The target was a DOMON-like domain-containing protein from Pseudomonadota, and the sequence used may represent a single domain of it.

Target sequence: MRRALTRHPTTPCPAVETIEVEAGRTSRGGLALRYRLRGVLADLIVPGPAVPARMDGLWEHTCFEAFVSFGGDGYLEFNVAPSGRWAAYRFEGYRKGMAPFETDPPRIEVEAGASQLDVRVDLALPEAGPVRLGLTAVIEAADGGLSYWALAHPPGPPDFHRAETRVLAL

Starting binder, a helical minibinder of 79 residues: GPFDSLDEFWLDVFKKLARAREYGVDPARALRLITARYSADPEYRPYVDAVSDEIERLLNGAAALLDRAIDRYEAAQRR

Predicted structure:
């Protein structure tokens, strides 16, 4: 499954040409995700490799994200930074009941060049069966701006938690 | 405006430059990008203009100090 993320029109980012995403299932029933950013990486703030670890607040900086619903009002949010740092949260409903989500650390592989940032992520899921998936990115540029990228943007300011962003069925 | 003073604007710019440098972005490149972004926004453009004027005044002052120091050095070397 291959798609392009759309930049929210209120958050310009001249340095990034495209962000393409791929999503599928792993042999263990989780998610295999790939985010490919093409642009001028010298104009972006991209943290280099760090010791892999859970870390809160990753969305304040360059970060790739997945929002996963199993059909109810609740959903999971996974954040993956280019450094290999990650976070996972569960919600009982739209921005409600947020708590850390206990899960195996994602497998994260990052390759960066002058014009491409390639992030591959394998995520474990807590249950089998179909999911609704939203894929997003926050991109921090050296100009001090943040841009918000998603498969779909509901009307209004950037808001990745809205169910309307979860347009992929897997 | 978005800042209470020109000093606040300066500090915002330096904070962004420090962050860019921390992540390996050339500070001169980052400054051009920050300036371009703020110049494109009418709320921020007057601050960019004011900072540019202040930088020019500071550079002219520094050049004058250097000129005086060079003159003293050259006078001492002629003895």
């Amino acid at each position: 499954m291959r798609r392009a993320l759309t930049r929210h029109p209120t958050t310009p980012c001249p340095a990034v040409e495209t962000i393409e995403v791929e999503a599928g299932r792993t042999s263990r029933g989780g998610l295999a995700l790939r985010y490919r950013l093409r642009g001028v990486l010298a104009d972006l703030i991209v943290p280099g490799p760090a010791v892999p670890a859970r870390m809160d607040g990753l969305w304040e900086h360059t970060c790739f994200e997945a929002f996963v619903s199993f059909g109810g009002d609740g959903y999971l949010e996974f954040n993956v930074a280019p450094s290999g740092r990650w976070a996972a949260y569960r919600f009982e409903g739209y921005r409600k009941g947020m708590a850390p989500f206990e899960t195996d650390p994602p497998r994260i592989e990052v390759e960066a060049g002058a014009s491409q940032l390639d992030v591959r992520v394998d995520l474990a899921l807590p249950e089998a069966g179909p999911v609704r998936l939203g894929l997003t990115a926050v991109i921090e540029a050296a100009d001090g701006g943040l841009s918000y990228w998603a498969l779909a943007h509901p009307p209004g300011p950037p808001d990745f938690h809205r169910a309307e962003t979860r347009v992929l069925a897997l | 405006g978005p800042f209470d003073s020109l000093d606040e604007f300066w500090l915002d710019v330096f904070k962004k430059l420090a962050r860019a440098r921390e992540y390996g972005v050339d500070p001169a490149r980052a400054l051009r990008l920050i300036t371009a972004r703020y110049s494109a926004d009418p709320e921020y453009r007057p601050y960019v203009d004011a900072v540019s004027d202040e930088i020019e005044r500071l550079l002219n002052g520094a050049a004058a100090l250097l000129d005086r120091a060079i003159d003293r050095y050259e006078a001492a070397q002629r003895r």

The site on the target comprised the stretch from V40 to P47, the loop residue H61, and the segment from E140 to G145. It offered the acidic side chains of D43, E140 and D143 alongside the nonpolar surfaces of I45, P47 and A142. All structures and binding outcomes described here were computed rather than measured.

In the starting model, the binder's first helix placed K16 against target G144, R19 against target H61 and E140, and Y23 against target I45 and P47. V25, in the following loop, touched target A142. From the second helix, R29 and R37 formed salt bridges with target D43 and D143, respectively, while L33 lay against both aspartates and I34 against D143. Each new design was made from the parent sequence, meaning the best sequence so far, and compared with it.

The first design carried A62P, which the model suggested left affinity for the target far higher than before. Position 62 lay in a binder loop, and neither alanine nor proline made a persistent contact with the target, so the contacts did not explain the gain. Proline restricts backbone rotation and may have steadied the loop and the helices around it. A62P became part of the parent sequence.

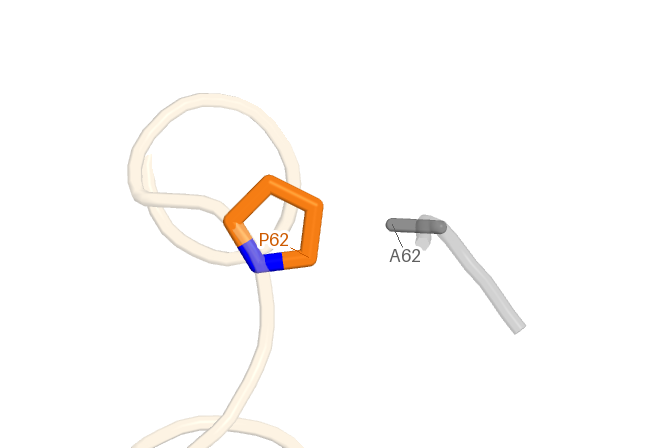
A62P is shown with the old binder laid onto the new pose, the old side chain in gray and the new one in orange; target residues, blue in the close-ups, are too distant to appear here. Dashes in these pictures mark polar contacts in a single prediction; only those that persist from model to model count as bonds in the text.

The design containing I34F was predicted to bind the target far more loosely than the parent sequence. In the binder's second helix, isoleucine had rested against target D143, and phenylalanine did the same. Since the partner was unchanged, the loss may have reflected shape, with a broad, rigid ring fitting poorly where an aliphatic side chain had sat. I34 was retained.

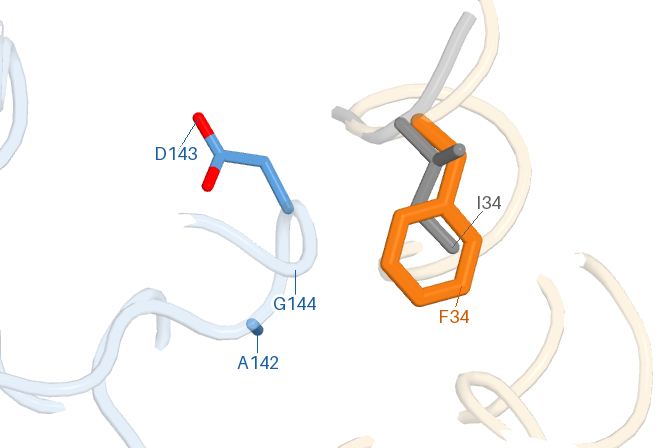
Binder mutation I34F is shown with target A142, D143 and G144.

Judged against the parent sequence, R19I conferred greatly diminished binding in the model. Arginine had reached from the first helix to lie against target H61 and E140, forming a hydrogen bond with the histidine and a salt bridge with the glutamate. Isoleucine only grazed these residues and target I45. Being short and nonpolar, it could replace neither polar interaction, which probably accounted for the loss. The mutation was discarded.

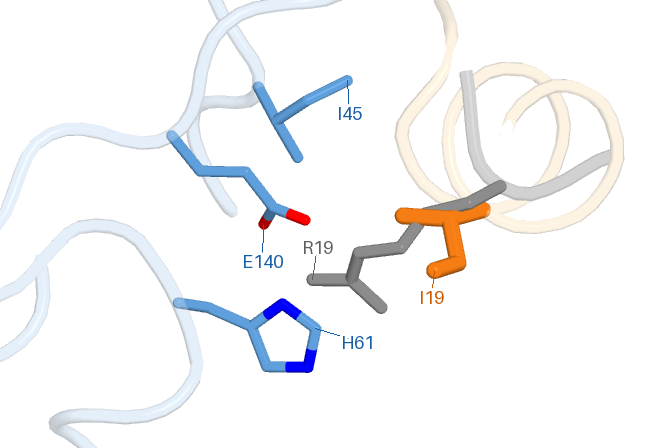
Binder mutation R19I is shown with target I45, H61 and E140.

Relative to the parent sequence, I34T greatly weakened the predicted association with the target. Where isoleucine had sat against target D143, threonine made only glancing contact with A142 and D143. Both side chains branch at the beta carbon, but threonine is smaller and carries a hydroxyl group, so the position appeared to need more nonpolar surface than it supplied. The parent sequence kept I34.

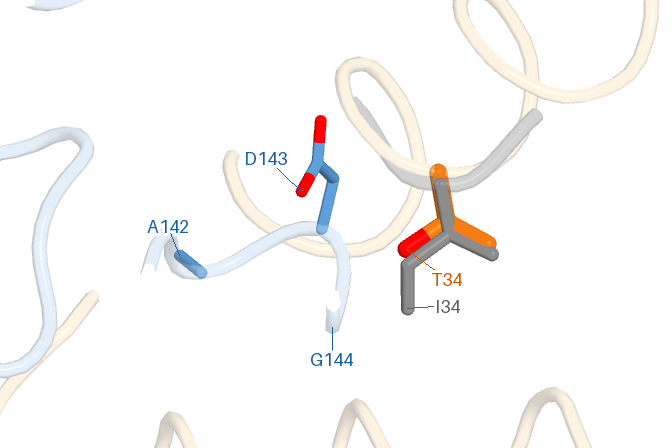
Binder mutation I34T is shown with target A142, D143 and G144.

With R29K included, the binder was expected to underperform the parent sequence. Arginine in the second helix had formed a salt bridge with target D43, and lysine preserved it, so charge pairing alone did not explain the difference. The flat guanidinium group of arginine can engage both oxygens of a carboxylate, and that geometry or its longer reach may have suited D43 better. R29 stayed in place.

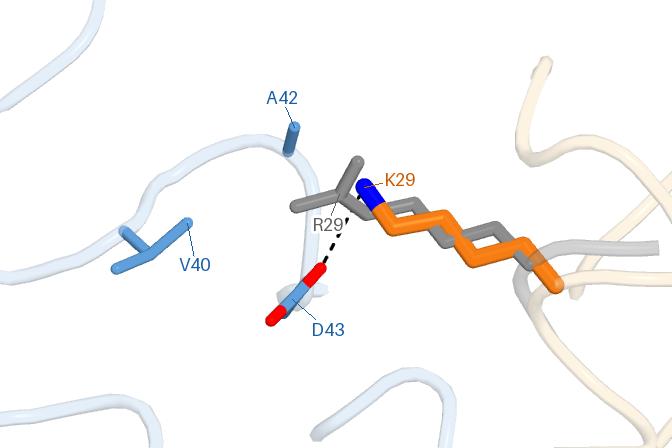
Binder mutation R29K is shown with target V40, A42 and D43.

The model suggested that R37F left affinity far lower than before. Arginine, on the second helix, had lain along target D143, pairing with its charged side chain and donating a hydrogen bond to its backbone. The phenylalanine design could not be placed reliably on the target, so its contacts were unknown. A phenyl ring offers neither a positive charge nor a conventional hydrogen bond donor, and the mutation probably removed an anchor. It was not carried forward.

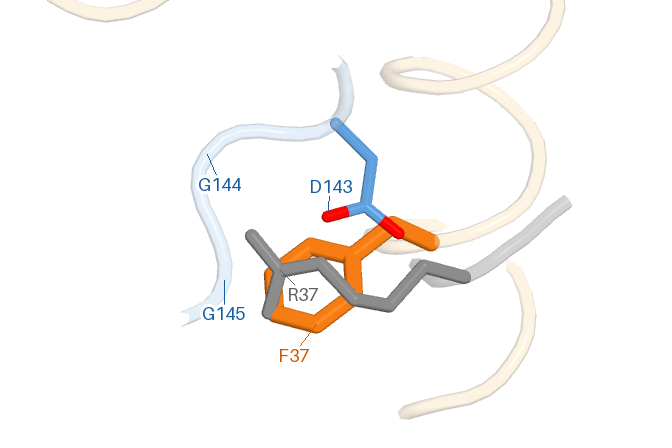
Binder mutation R37F is shown with target D143, G144 and G145.

The sequence containing I34W was computed to bind much more loosely than the parent sequence. Tryptophan still touched target D143, as isoleucine had, so no lost partner accounted for the result. Together with I34F, it suggested that aromatic bulk was poorly accommodated here, perhaps because it disturbed the seating of the second helix against the target loop. I34 was again retained.

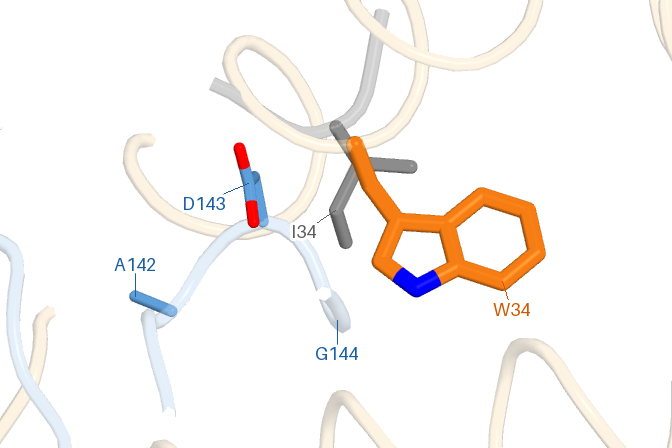
Binder mutation I34W is shown with target A142, D143 and G144.

The next design combined K16I and L65E, which together strengthened the predicted association relative to the parent sequence. In the first helix, lysine had touched target G144, whereas isoleucine lay against both D143 and G144. A branched nonpolar side chain may have fitted this surface more snugly than a flexible lysine. Position 65, in the binder's fourth helix, had no lasting target contact as either leucine or glutamate. Although the added contact offered a plausible explanation, neither mutation was tested alone and the gain belonged to the pair. Both joined A62P in the parent sequence.

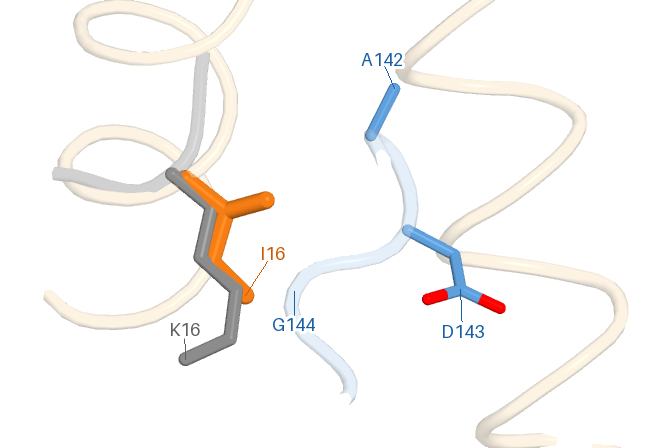
Binder mutation K16I is shown with target A142, D143 and G144.

Judged against this new parent sequence, I16K with V25I conferred diminished binding in the model. The restored lysine kept its contact with target G144 but lost the one with D143. In the binder loop, I25 touched target A142 just as valine had, and elsewhere binder R19 gained a contact with target I45. The result was consistent with a useful role for I16, although the extra bulk at position 25 could also have contributed. Neither mutation was kept.

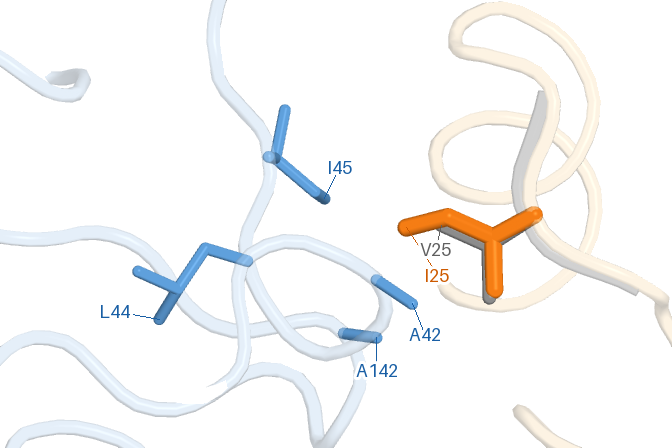
Binder mutation V25I is shown with target A42, L44, I45 and A142.

Relative to the parent sequence, Y23F did not appreciably alter the predicted association. Both aromatic side chains extended from the first helix to rest on target I45 and P47. These nonpolar partners apparently made use of the ring and gained little from the tyrosine hydroxyl. With no clear advantage to the change, Y23 remained.

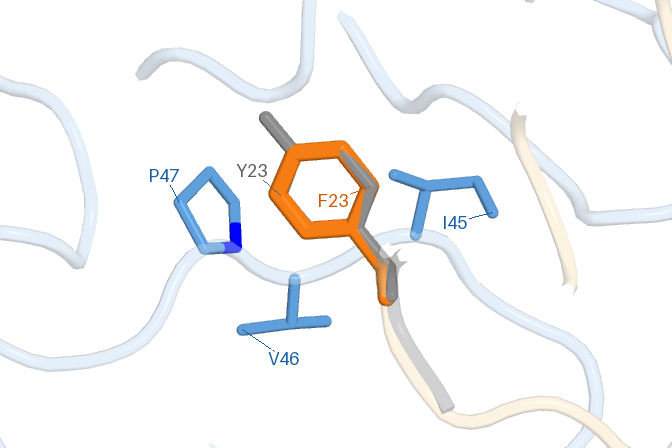
Binder mutation Y23F is shown with target I45, V46 and P47.

With I34V included, the binder was expected to track the parent sequence closely. Valine maintained the contact with target D143 despite being one carbon smaller. The comparison with threonine was instructive, because the two have nearly the same shape and differ by a methyl group in place of a hydroxyl. The earlier loss with I34T therefore seemed to stem from polarity more than size, although it had been tested in an earlier parent sequence. I34 was left unchanged.

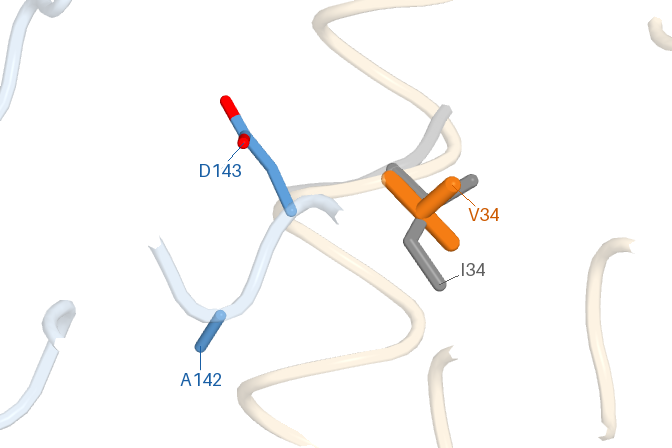
Binder mutation I34V is shown with target A142 and D143.

The model suggested that R29L left affinity far below that of the parent sequence. Leucine had no charge with which to replace the salt bridge from arginine to target D43, and no dependable binding arrangement emerged for this design. The drop was larger than that seen with lysine, suggesting that positive charge was an important part of what position 29 supplied. The mutation was discarded.

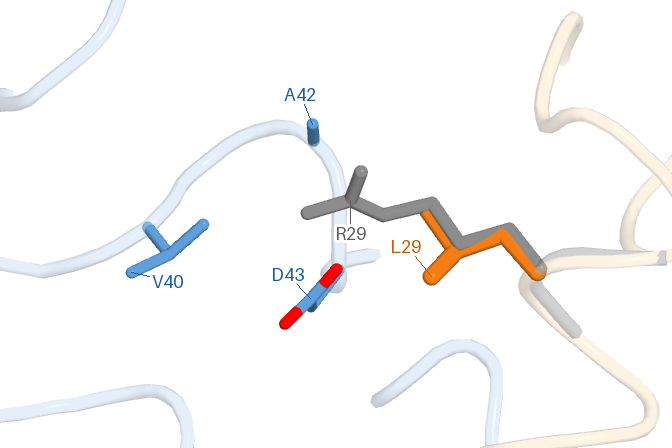
Binder mutation R29L is shown with target V40, A42 and D43, with the variant laid onto the earlier design's pose.

The design containing I16K and A40E was predicted to bind more loosely than the parent sequence. Lysine again touched target G144 without the D143 contact made by isoleucine, and binder R19 again picked up target I45. Position 40, in the binder's second helix, had no persistent target contact before or after. Both designs that restored K16 had now fared worse, which supported a preference for isoleucine without isolating it. Neither mutation was kept.

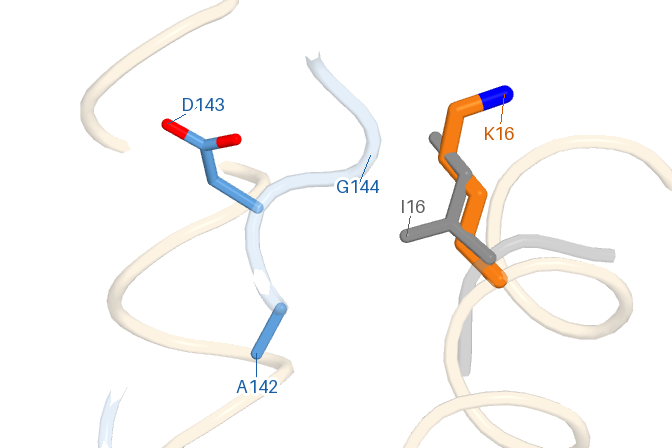
Binder mutation I16K is shown with target A142, D143 and G144.

Judged against the parent sequence, R19Y conferred diminished binding in the model. Tyrosine lay against target I45, H61 and E140 and formed hydrogen bonds with H61 and E140. However, the salt bridge from arginine to E140 was gone, and binder I16, nearby on the first helix, lost its contact with target D143. The penalty was milder than that of R19I, which suggested that reach and hydrogen bonding could partly stand in for the charged arginine. R19 was retained.

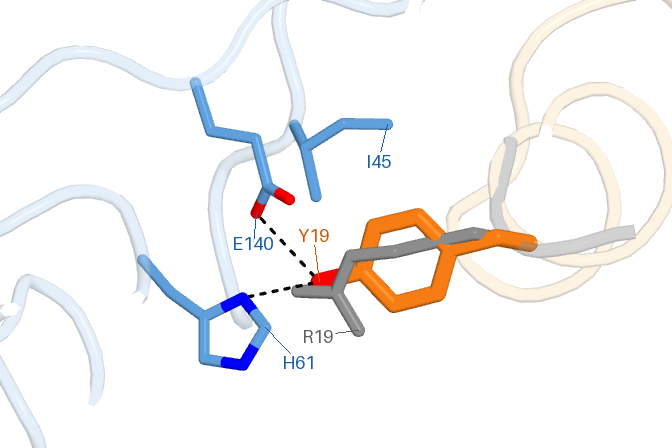
Binder mutation R19Y is shown with target I45, H61 and E140.

Relative to the parent sequence, V25T weakened the predicted association with the target. Valine in the binder loop had touched target A142, whereas threonine instead formed a hydrogen bond with the backbone of target L44. Binder A20 gained a contact with target I45, and binder I16 lost its contact with target D143. The new hydrogen bond apparently did not repay the lost packing and the cost of removing water from a hydroxyl group. V25 stayed.

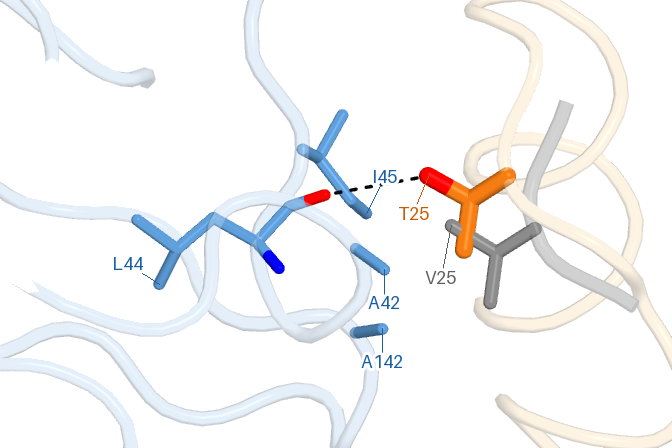
Binder mutation V25T is shown with target A42, L44, I45 and A142.

With R29E included, the binder was expected to underperform the parent sequence by a wide margin. The model found no trustworthy placement for it on the target. Glutamate put a negative charge where arginine had paired with target D43, probably turning attraction into repulsion. R29 was retained.

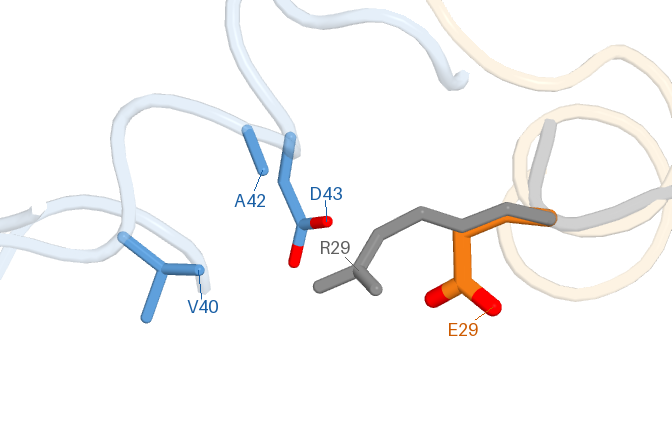
Binder mutation R29E is shown with target V40, A42 and D43, with the variant laid onto the earlier design's pose.

The best design overall carried K16I, A62P and L65E. It was predicted to bind far better than the starting binder, and its interface was modelled with confidence.

Final sequence: GPFDSLDEFWLDVFKILARAREYGVDPARALRLITARYSADPEYRPYVDAVSDEIERLLNGPAAELDRAIDRYEAAQRR

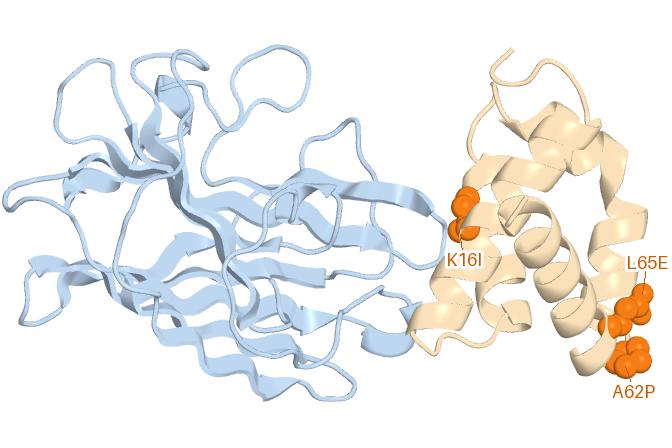
The whole final complex is shown with the target in pale blue, the binder in pale orange, and the side chains that differ from the start as orange spheres.

The predictions favored a binder that met the target's acidic residues with arginine: R19 at target E140 and the neighboring H61, R29 at target D43, and R37 at target D143. Every replacement tried at these positions lowered predicted binding, even lysine at 29, and aliphatic, phenyl or acidic replacements cost the most.

Around these salt bridges, the predictions favored closely fitting nonpolar side chains. Binder position 34 suited isoleucine or valine, position 23 accepted tyrosine or phenylalanine against target I45 and P47, and position 25 preferred valine to threonine beside target A142. L33 touched target D43 and D143 but was never varied. Away from the interface, proline was favored at 62, and E65 was favored in combination with I16, which lay against target D143 and G144. The changes to avoid were loss of any of the three arginines, aromatic bulk at 34, and a polar hydroxyl at 25 or 34.